The target was PRY1-like protein isoform X2 from Macrosiphini.

Target sequence: MALNDLSQNWANELAKRDVASHRPNNAYGENIYTIKSTEQVTELGIKAVNSWYNEIKYFDFQGSNDDMAASTKAFHFTQVIWKDSSELGVGASKSSKSGKLYVVCNYDPHGNIRSQFKDQVLQPSAGVP

Starting nanobody, numbered sequentially along the chain: EVQLLESGGGLVQAGDSLRLSCAASGRIDNIYAEGWFRQAPGKEREFVAAIYWNGGNTYYADSVKGRFTISRDNAKNTVYLQMNSLKPEDTAIYYCAALQYSDGDDPDDPGDYNYWGQGTQVTVSS

Modelled complex:
């Protein structure tokens, strides 16, 4: 619950500024999704997760930790599935300026630790591409 | 639990060169980038240069491009800042910093850096 409040607070700030940027000095993992849409807020979570997960196409499960740590285009995906990130906070807000919607997720503990990708980012079951 | 130790600062004259070193120890396998920041009296800490852990990407503030070069010796876990053509406005305390977490953004924001050295004074007299 405290992580939801933190995430919602940041989503509100992003919507006010109308810019996607990470919270300064953030001790948590953080994924940010933006979209300009008339869709319901309840569907934003699904769109955000799908967008982040689709970065799986940039991730090589057969690589070394160094290879994985260099694949920064996949870092939303790797945070989403990071094994030890056990708590999630979610917030969302809409900019009155642009109409853009901002979804902020925070993960505790943070993921994407350079030395731990092979242990933390496990290949999905083969039956679900 | 990363320790950063700067060295190489000192007093030099305008036009001189100086090389700063930053030796890293501890749990350095988690570090994505190392950078140099500087702070002149009465001013906020500003970005100077950064280098990714694998040496592949380097970044420079506009004010130092062409004069400063950042480099990395992986065997020694040491990052260097070669400062050429020094000017009095380069006078500052220079801090080495290490960035533990990356989302792919440029590593030029001091707020994103997790570990900091104690700083080394560079003074450039006219």
């Amino acid at each position: 619950m405290a992580l939801n409040d933190l995430s919602q607070n940041w989503a509100n700030e992003l919507a006010k500024r109308d810019v996607a940027s990470h919270r300064p000095n953030n001790a948590y993992g953080e994924n940010i999704y933006t979209i300009k849409s008339t869709e319901q807020v309840t569907e934003l979570g699904i769109k955000a997760v799908n967008s982040w997960y689709n970065e799986i196409k940039y991730f090589d499960f057969q690589g070394s930790n160094d290879d994985m740590a260099a694949s920064t285009k996949a870092f939303h995906f790797t945070q989403v599935i990071w094994k030890d990130s056990s708590e999630l906070g979610v917030g969302a807000s809409k900019s009155s300026k642009s109409g853009k919607l901002y979804v902020v997720c925070n993960y505790d503990p943070h993921g994407n630790i350079r030395s731990q990708f092979k242990d933390q980012v496990l290949q999905p079951s083969a039956g679900v591409p | 639990e990363v320790q950063l130790l700067e060295s190489g600062g000192g007093l030099v004259q305008a036009g001189d060169s100086l090389r700063l070193s930053c030796a890293a120890s501890g749990r350095i396998d988690n570090i994505y980038a190392e950078g140099w920041f500087r702070q002149a009296p009465g001013k906020e800490r500003e970005f100077v240069a950064a280098i990714y852990w694998n040496g592949g990407n380097t970044y420079y503030a506009d004010s130092v491009k062409g004069r400063f070069t950042i480099s990395r010796d992986n065997a020694k876990n040491t990052v260097y800042l070669q400062m050429n053509s020094l000017k009095p406005e380069d006078t500052a305390i220079y801090y080495c910093a290490a960035l533990q977490y990356s989302d792919g953004d440029d590593p030029d924001d001091p707020g994103d850096y997790n570990y900091w050295g104690q700083g080394t004074q560079v003074t450039v007299s006219s």

All structures and binding outcomes here were predicted by computation, and none was measured.

## Round 1: R27S and Y101P

With R27S in CDR1 and Y101P in CDR3, the nanobody was predicted to bind worse than the starting design. Neither version could be placed reliably on the target, so no contacts explained the drop.

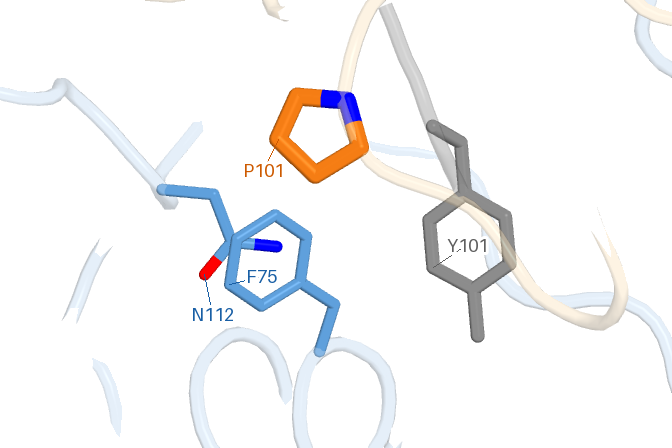
Y101P near target F75 and N112, with the old binder laid onto the new pose, the old side chain in gray, the new in orange and target residues in blue. Only one of the repeated predictions is pictured each time, with dashes for its possible hydrogen bonds; the discussion ignores those that don't recur across predictions.

## Round 2: W53R and Y101A

Pairing W53R in CDR2 with Y101A also gave worse predicted binding. Two aromatic side chains were removed at once, but the pose remained uncertain and neither loss could be singled out.

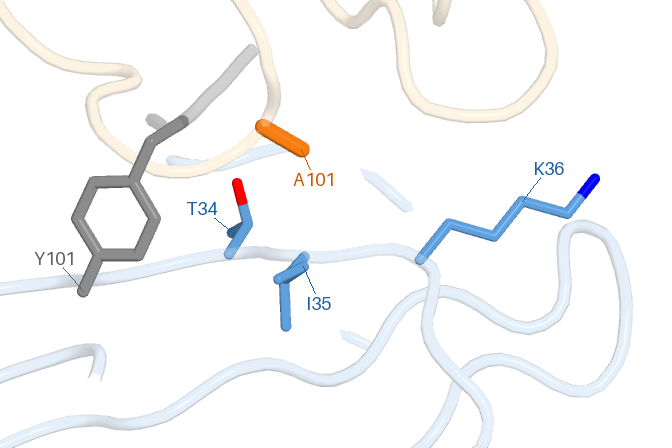
Y101A near target T34, I35 and K36, with the old binder laid onto the new pose.

## Round 3: Y32V and Y101S

Y32V in CDR1 together with Y101S was likewise predicted to bind worse. Smaller residues took the place of two tyrosines, again without a dependable pose. The starting design remained the running best.

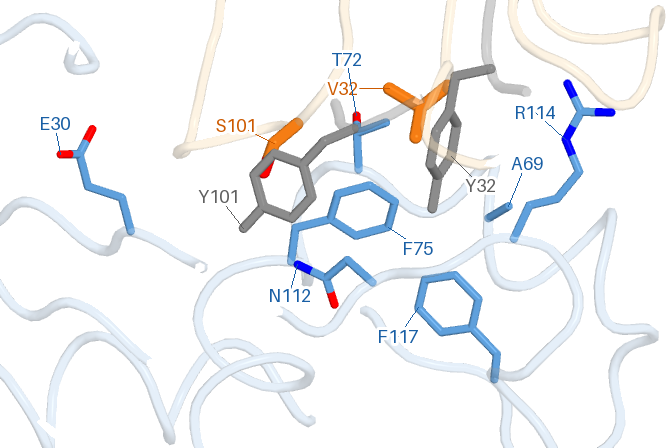
Y32V and Y101S, with target residues including A69, F75, N112 and R114.

## Round 4: N30I and G111N

The design carrying N30I in CDR1 and G111N in CDR3 was predicted to bind better and became the running best. A credible pose now emerged. Binder I30 rested against target H110 and I113, a patch suited to a nonpolar side chain. Binder N111 lay against target S21 and made a backbone-to-backbone hydrogen bond with H22. Either replacement, or both, could have been responsible.

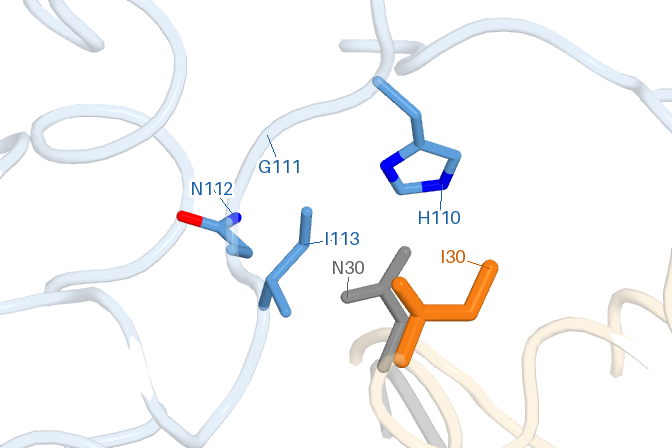
N30I beside target H110, G111, N112 and I113, with the old binder laid onto the new pose.

## Round 5: R27I and S102T

R27I in CDR1 and S102T in CDR3 left predicted binding about the same, and were not kept. Binder R27 had only grazed target H110, and isoleucine made no lasting contact. Binder S102 had brushed target T72, whereas threonine packed against H76.

Elsewhere, binder D29 traded its packing on target I113 for a salt bridge with R114, binder W116 gained a backbone hydrogen bond to target N25, and binder Y101 left target H76. These gains and losses may have cancelled out.

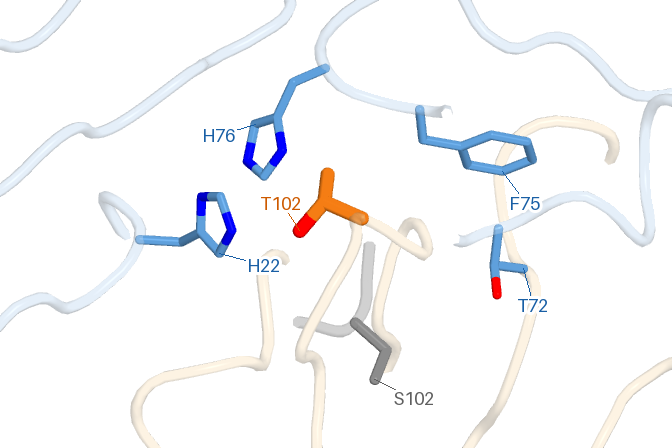
S102T among target H22, T72, F75 and H76.

## Round 6: Q100S

The single CDR3 replacement Q100S was predicted to bind far better, making it the running best. Glutamine had packed against target H110 and hydrogen-bonded to it, while serine hardly reached it.

The benefit seemed to lie next door. Binder Y101 left target F75 and H76 and formed hydrogen bonds to N26 and the backbone of Y28. Binder E1, in the framework, also settled against target A27. A shorter side chain at 100 probably let the tyrosine reach a more favorable site, which outweighed the lost hydrogen bond.

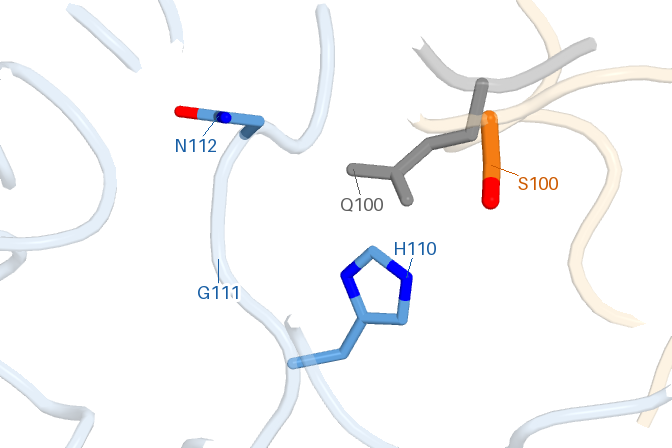
Q100S beside target H110, G111 and N112.

## Round 7: Y101D and G104E

Predicted binding became far worse with Y101D and G104E, both in CDR3. Besides making its two hydrogen bonds, the tyrosine had packed against target H22, G29 and E30. Aspartate made only glancing contacts, one with the similarly charged E30.

Binder G104 had made a backbone hydrogen bond to target T72, which glutamate did not keep, and binder D103 now sat near the acidic target E55. Lost packing and charge repulsion were both plausible causes, and the pair was dropped.

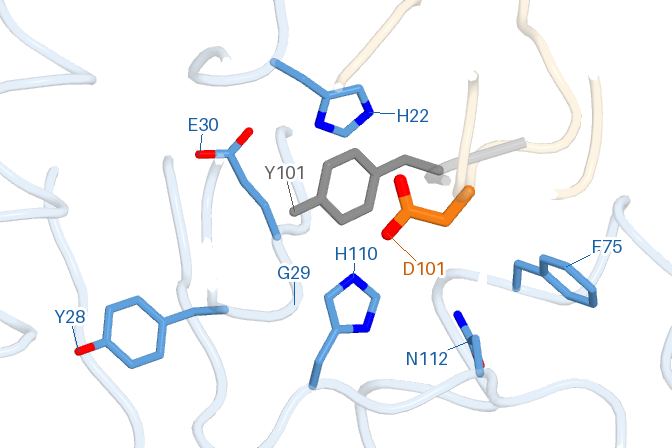
Y101D with target residues including H22, E30, F75 and H110.

## Round 8: N54S

On its own, N54S in CDR2 was predicted to bind worse. Asparagine had no stable contact with the target, whereas serine packed against A70, and binder D103 gained hydrogen bonds to target H22 and H76. However, binder W53 came off target A69, and the bond from binder G104 to target T72 disappeared. The contacts did not clearly explain the net loss, and N54 stayed.

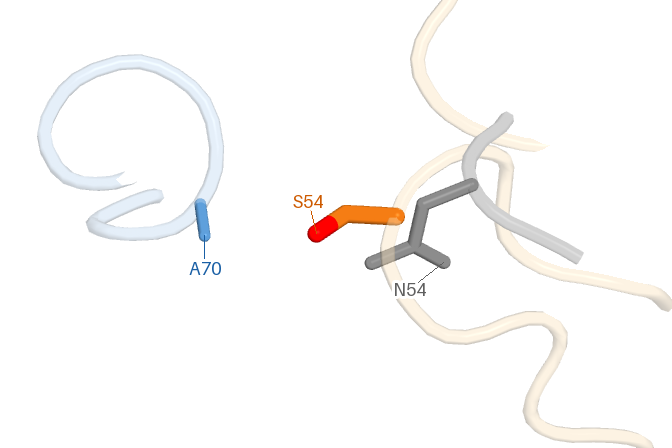
N54S next to target A70.

## Round 9: S100Y

S100Y in CDR3 led to far worse predicted binding and was discarded. Serine had only skimmed target H110, and with tyrosine in its place the nanobody no longer had a reliable pose. The large ring probably did not fit beside binder Y101.

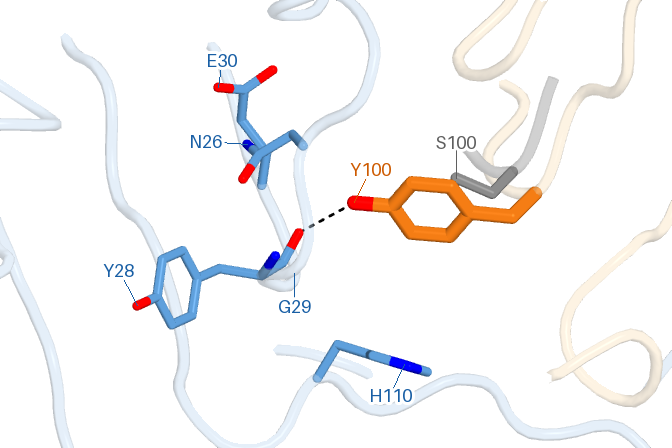
S100Y with target N26, Y28, G29, E30 and H110.

## Round 10: S100N

The smaller replacement S100N was predicted to bind worse than the running best. Like the original glutamine, asparagine packed against target H110 and hydrogen-bonded to it. Binder Y101 lost its bonds to target N26 and Y28, turning to N31 and F75, and binder E1 left target A27.

This largely undid the changes of round 6 and supported the idea that position 100 mattered through its effect on Y101. Serine was retained.

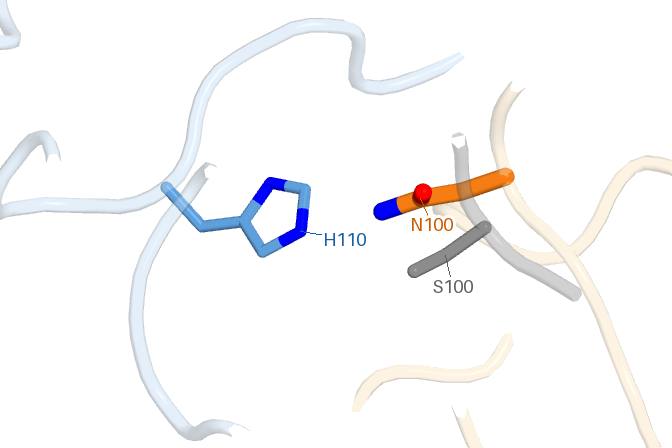
S100N beside target H110.

## Round 11: Y101R and Y115T

A design with Y101R and Y115T, both in CDR3, was predicted to bind far worse and was set aside. Arginine imitated much of the tyrosine's role, packing against target G29 and E30 and bonding to the Y28 backbone, but it made a hydrogen bond to H22 instead of N26.

Binder Y115 had lain against target N25 and bonded to the backbone of N26, while threonine scarcely reached N25. The loss of either aromatic ring could have driven the decline.

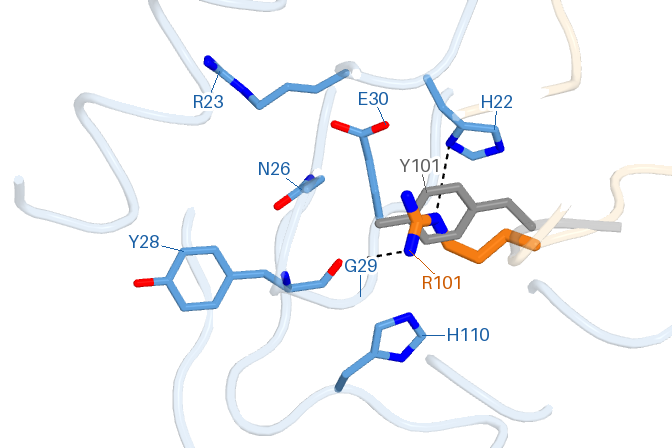
Y101R with target residues including H22, Y28, G29, E30 and H110.

## Round 12: I30W and S102H

Combining I30W in CDR1 with S102H in CDR3 made predicted binding worse, so neither was carried forward. Tryptophan gave up isoleucine's contact with target I113, but packed against A27, Y28 and H110 and hydrogen-bonded to H110 and the G111 backbone. Histidine lay against target T72 and F75, as serine had, while binder G104 lost its bond to target T72. The added bulk may have strained the fit despite the new contacts.

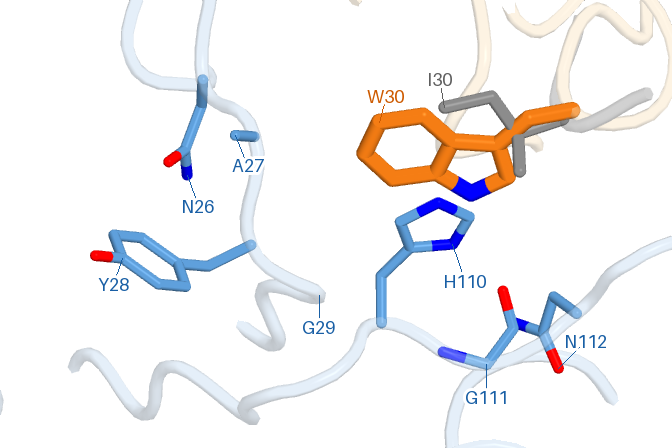
I30W with target residues including A27, Y28, H110 and G111.

## Round 13: L99D and S102G

With L99D and S102G in CDR3, the nanobody was predicted to bind better, and it became the running best. Neither leucine nor aspartate at 99 made steady contact with the target. Glycine at 102 kept only a trace of serine's packing against target T72 and F75, and binder G104 lost its bond to T72.

The gains came at neighboring positions: binder Y101 added packing against target H110, and binder D103 packed against and hydrogen-bonded to target H22. Glycine's flexibility may have let the loop settle, although an indirect effect of L99D was also possible.

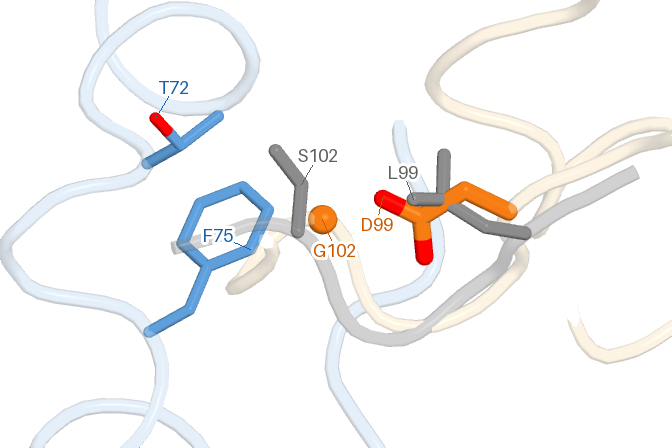
S102G and L99D, shown with target T72 and F75.

## Round 14: S100H and Y101L

S100H and Y101L in CDR3 were together predicted to bind far worse, and were rejected. Histidine engaged target H110 much as glutamine and asparagine had. Leucine, which has no hydroxyl, lost the tyrosine's hydrogen bonds and packed only against target F75. Binder D103 also let go of target H76. Both extra bulk at 100 and the missing tyrosine could have contributed.

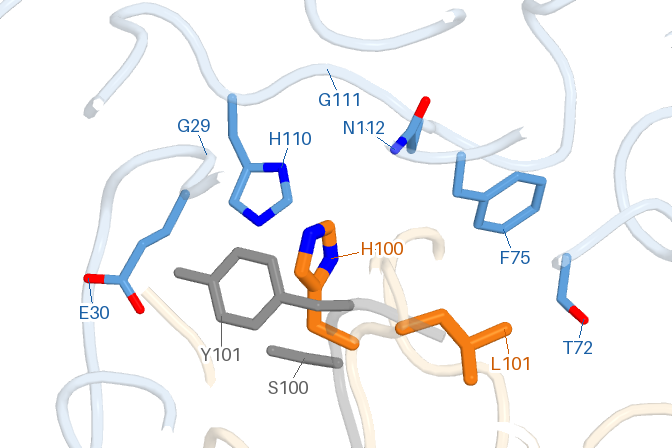
S100H and Y101L with target residues including G29, E30, F75 and H110.

## Round 15: N114A

Predicted binding was worse after N114A in CDR3, so the asparagine stayed. Alanine preserved the backbone-to-backbone hydrogen bond with target N25 but lost asparagine's packing against H22. Binder N111 also shifted from target V19 to S21. The side chain at 114 therefore seemed to add something beyond its backbone bond.

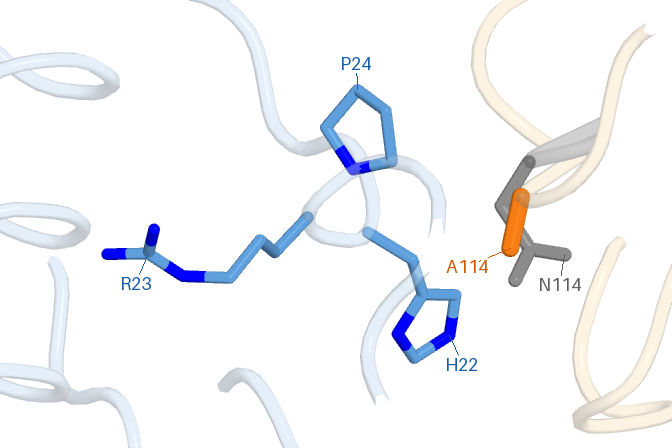
N114A beside target H22, R23 and P24.

## The final design

The best design overall came from round 13 and carried N30I, L99D, Q100S, S102G and G111N. It had a confidently modelled interface and was predicted to bind far better than the start.

Final sequence: EVQLLESGGGLVQAGDSLRLSCAASGRIDIIYAEGWFRQAPGKEREFVAAIYWNGGNTYYADSVKGRFTISRDNAKNTVYLQMNSLKPEDTAIYYCAADSYGDGDDPDDPNDYNYWGQGTQVTVSS

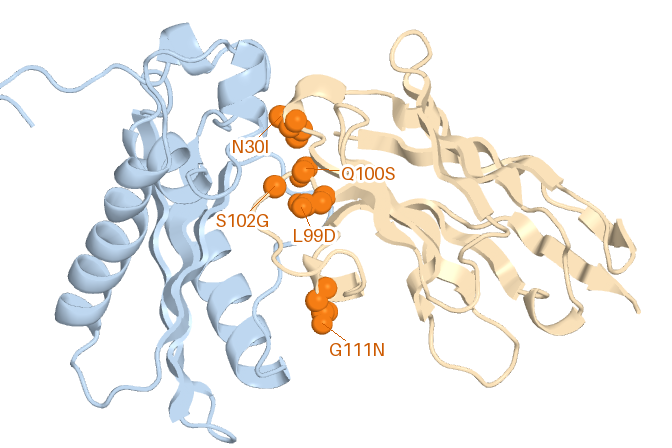
The final complex, with the target in pale blue, the binder in pale orange and side chains that differ from the start as orange spheres.

## What the predictions favored

The predictions favored a CDR3 built around binder Y101, with its ring against target H22, G29, E30 and H110 and hydrogen bonds to N26 and Y28. Every design lacking this tyrosine fared worse, although it was never replaced alone. Its neighbors were best kept small: serine at 100 and, less certainly, glycine at 102. Binder D103 supplied a polar partner for target H22 and H76, while binder N111, N114 and Y115 lined the target loop from V19 to N26.

In CDR1, nonpolar I30 covered target H110 and I113, and binder residues 28, 29 and 31 made backbone hydrogen bonds to target R114. The aromatic binder residues Y32 and W53 packed against target A69 and R114.

The predictions argued against anything larger than serine at 100, and against N54S and N114A. Paired replacements also cautioned against extra bulk at 30 and 102, acidic residues at 101 and 104, and removing the interface aromatics. A new hydrogen bond to target H110 was a poor trade whenever Y101 lost its place.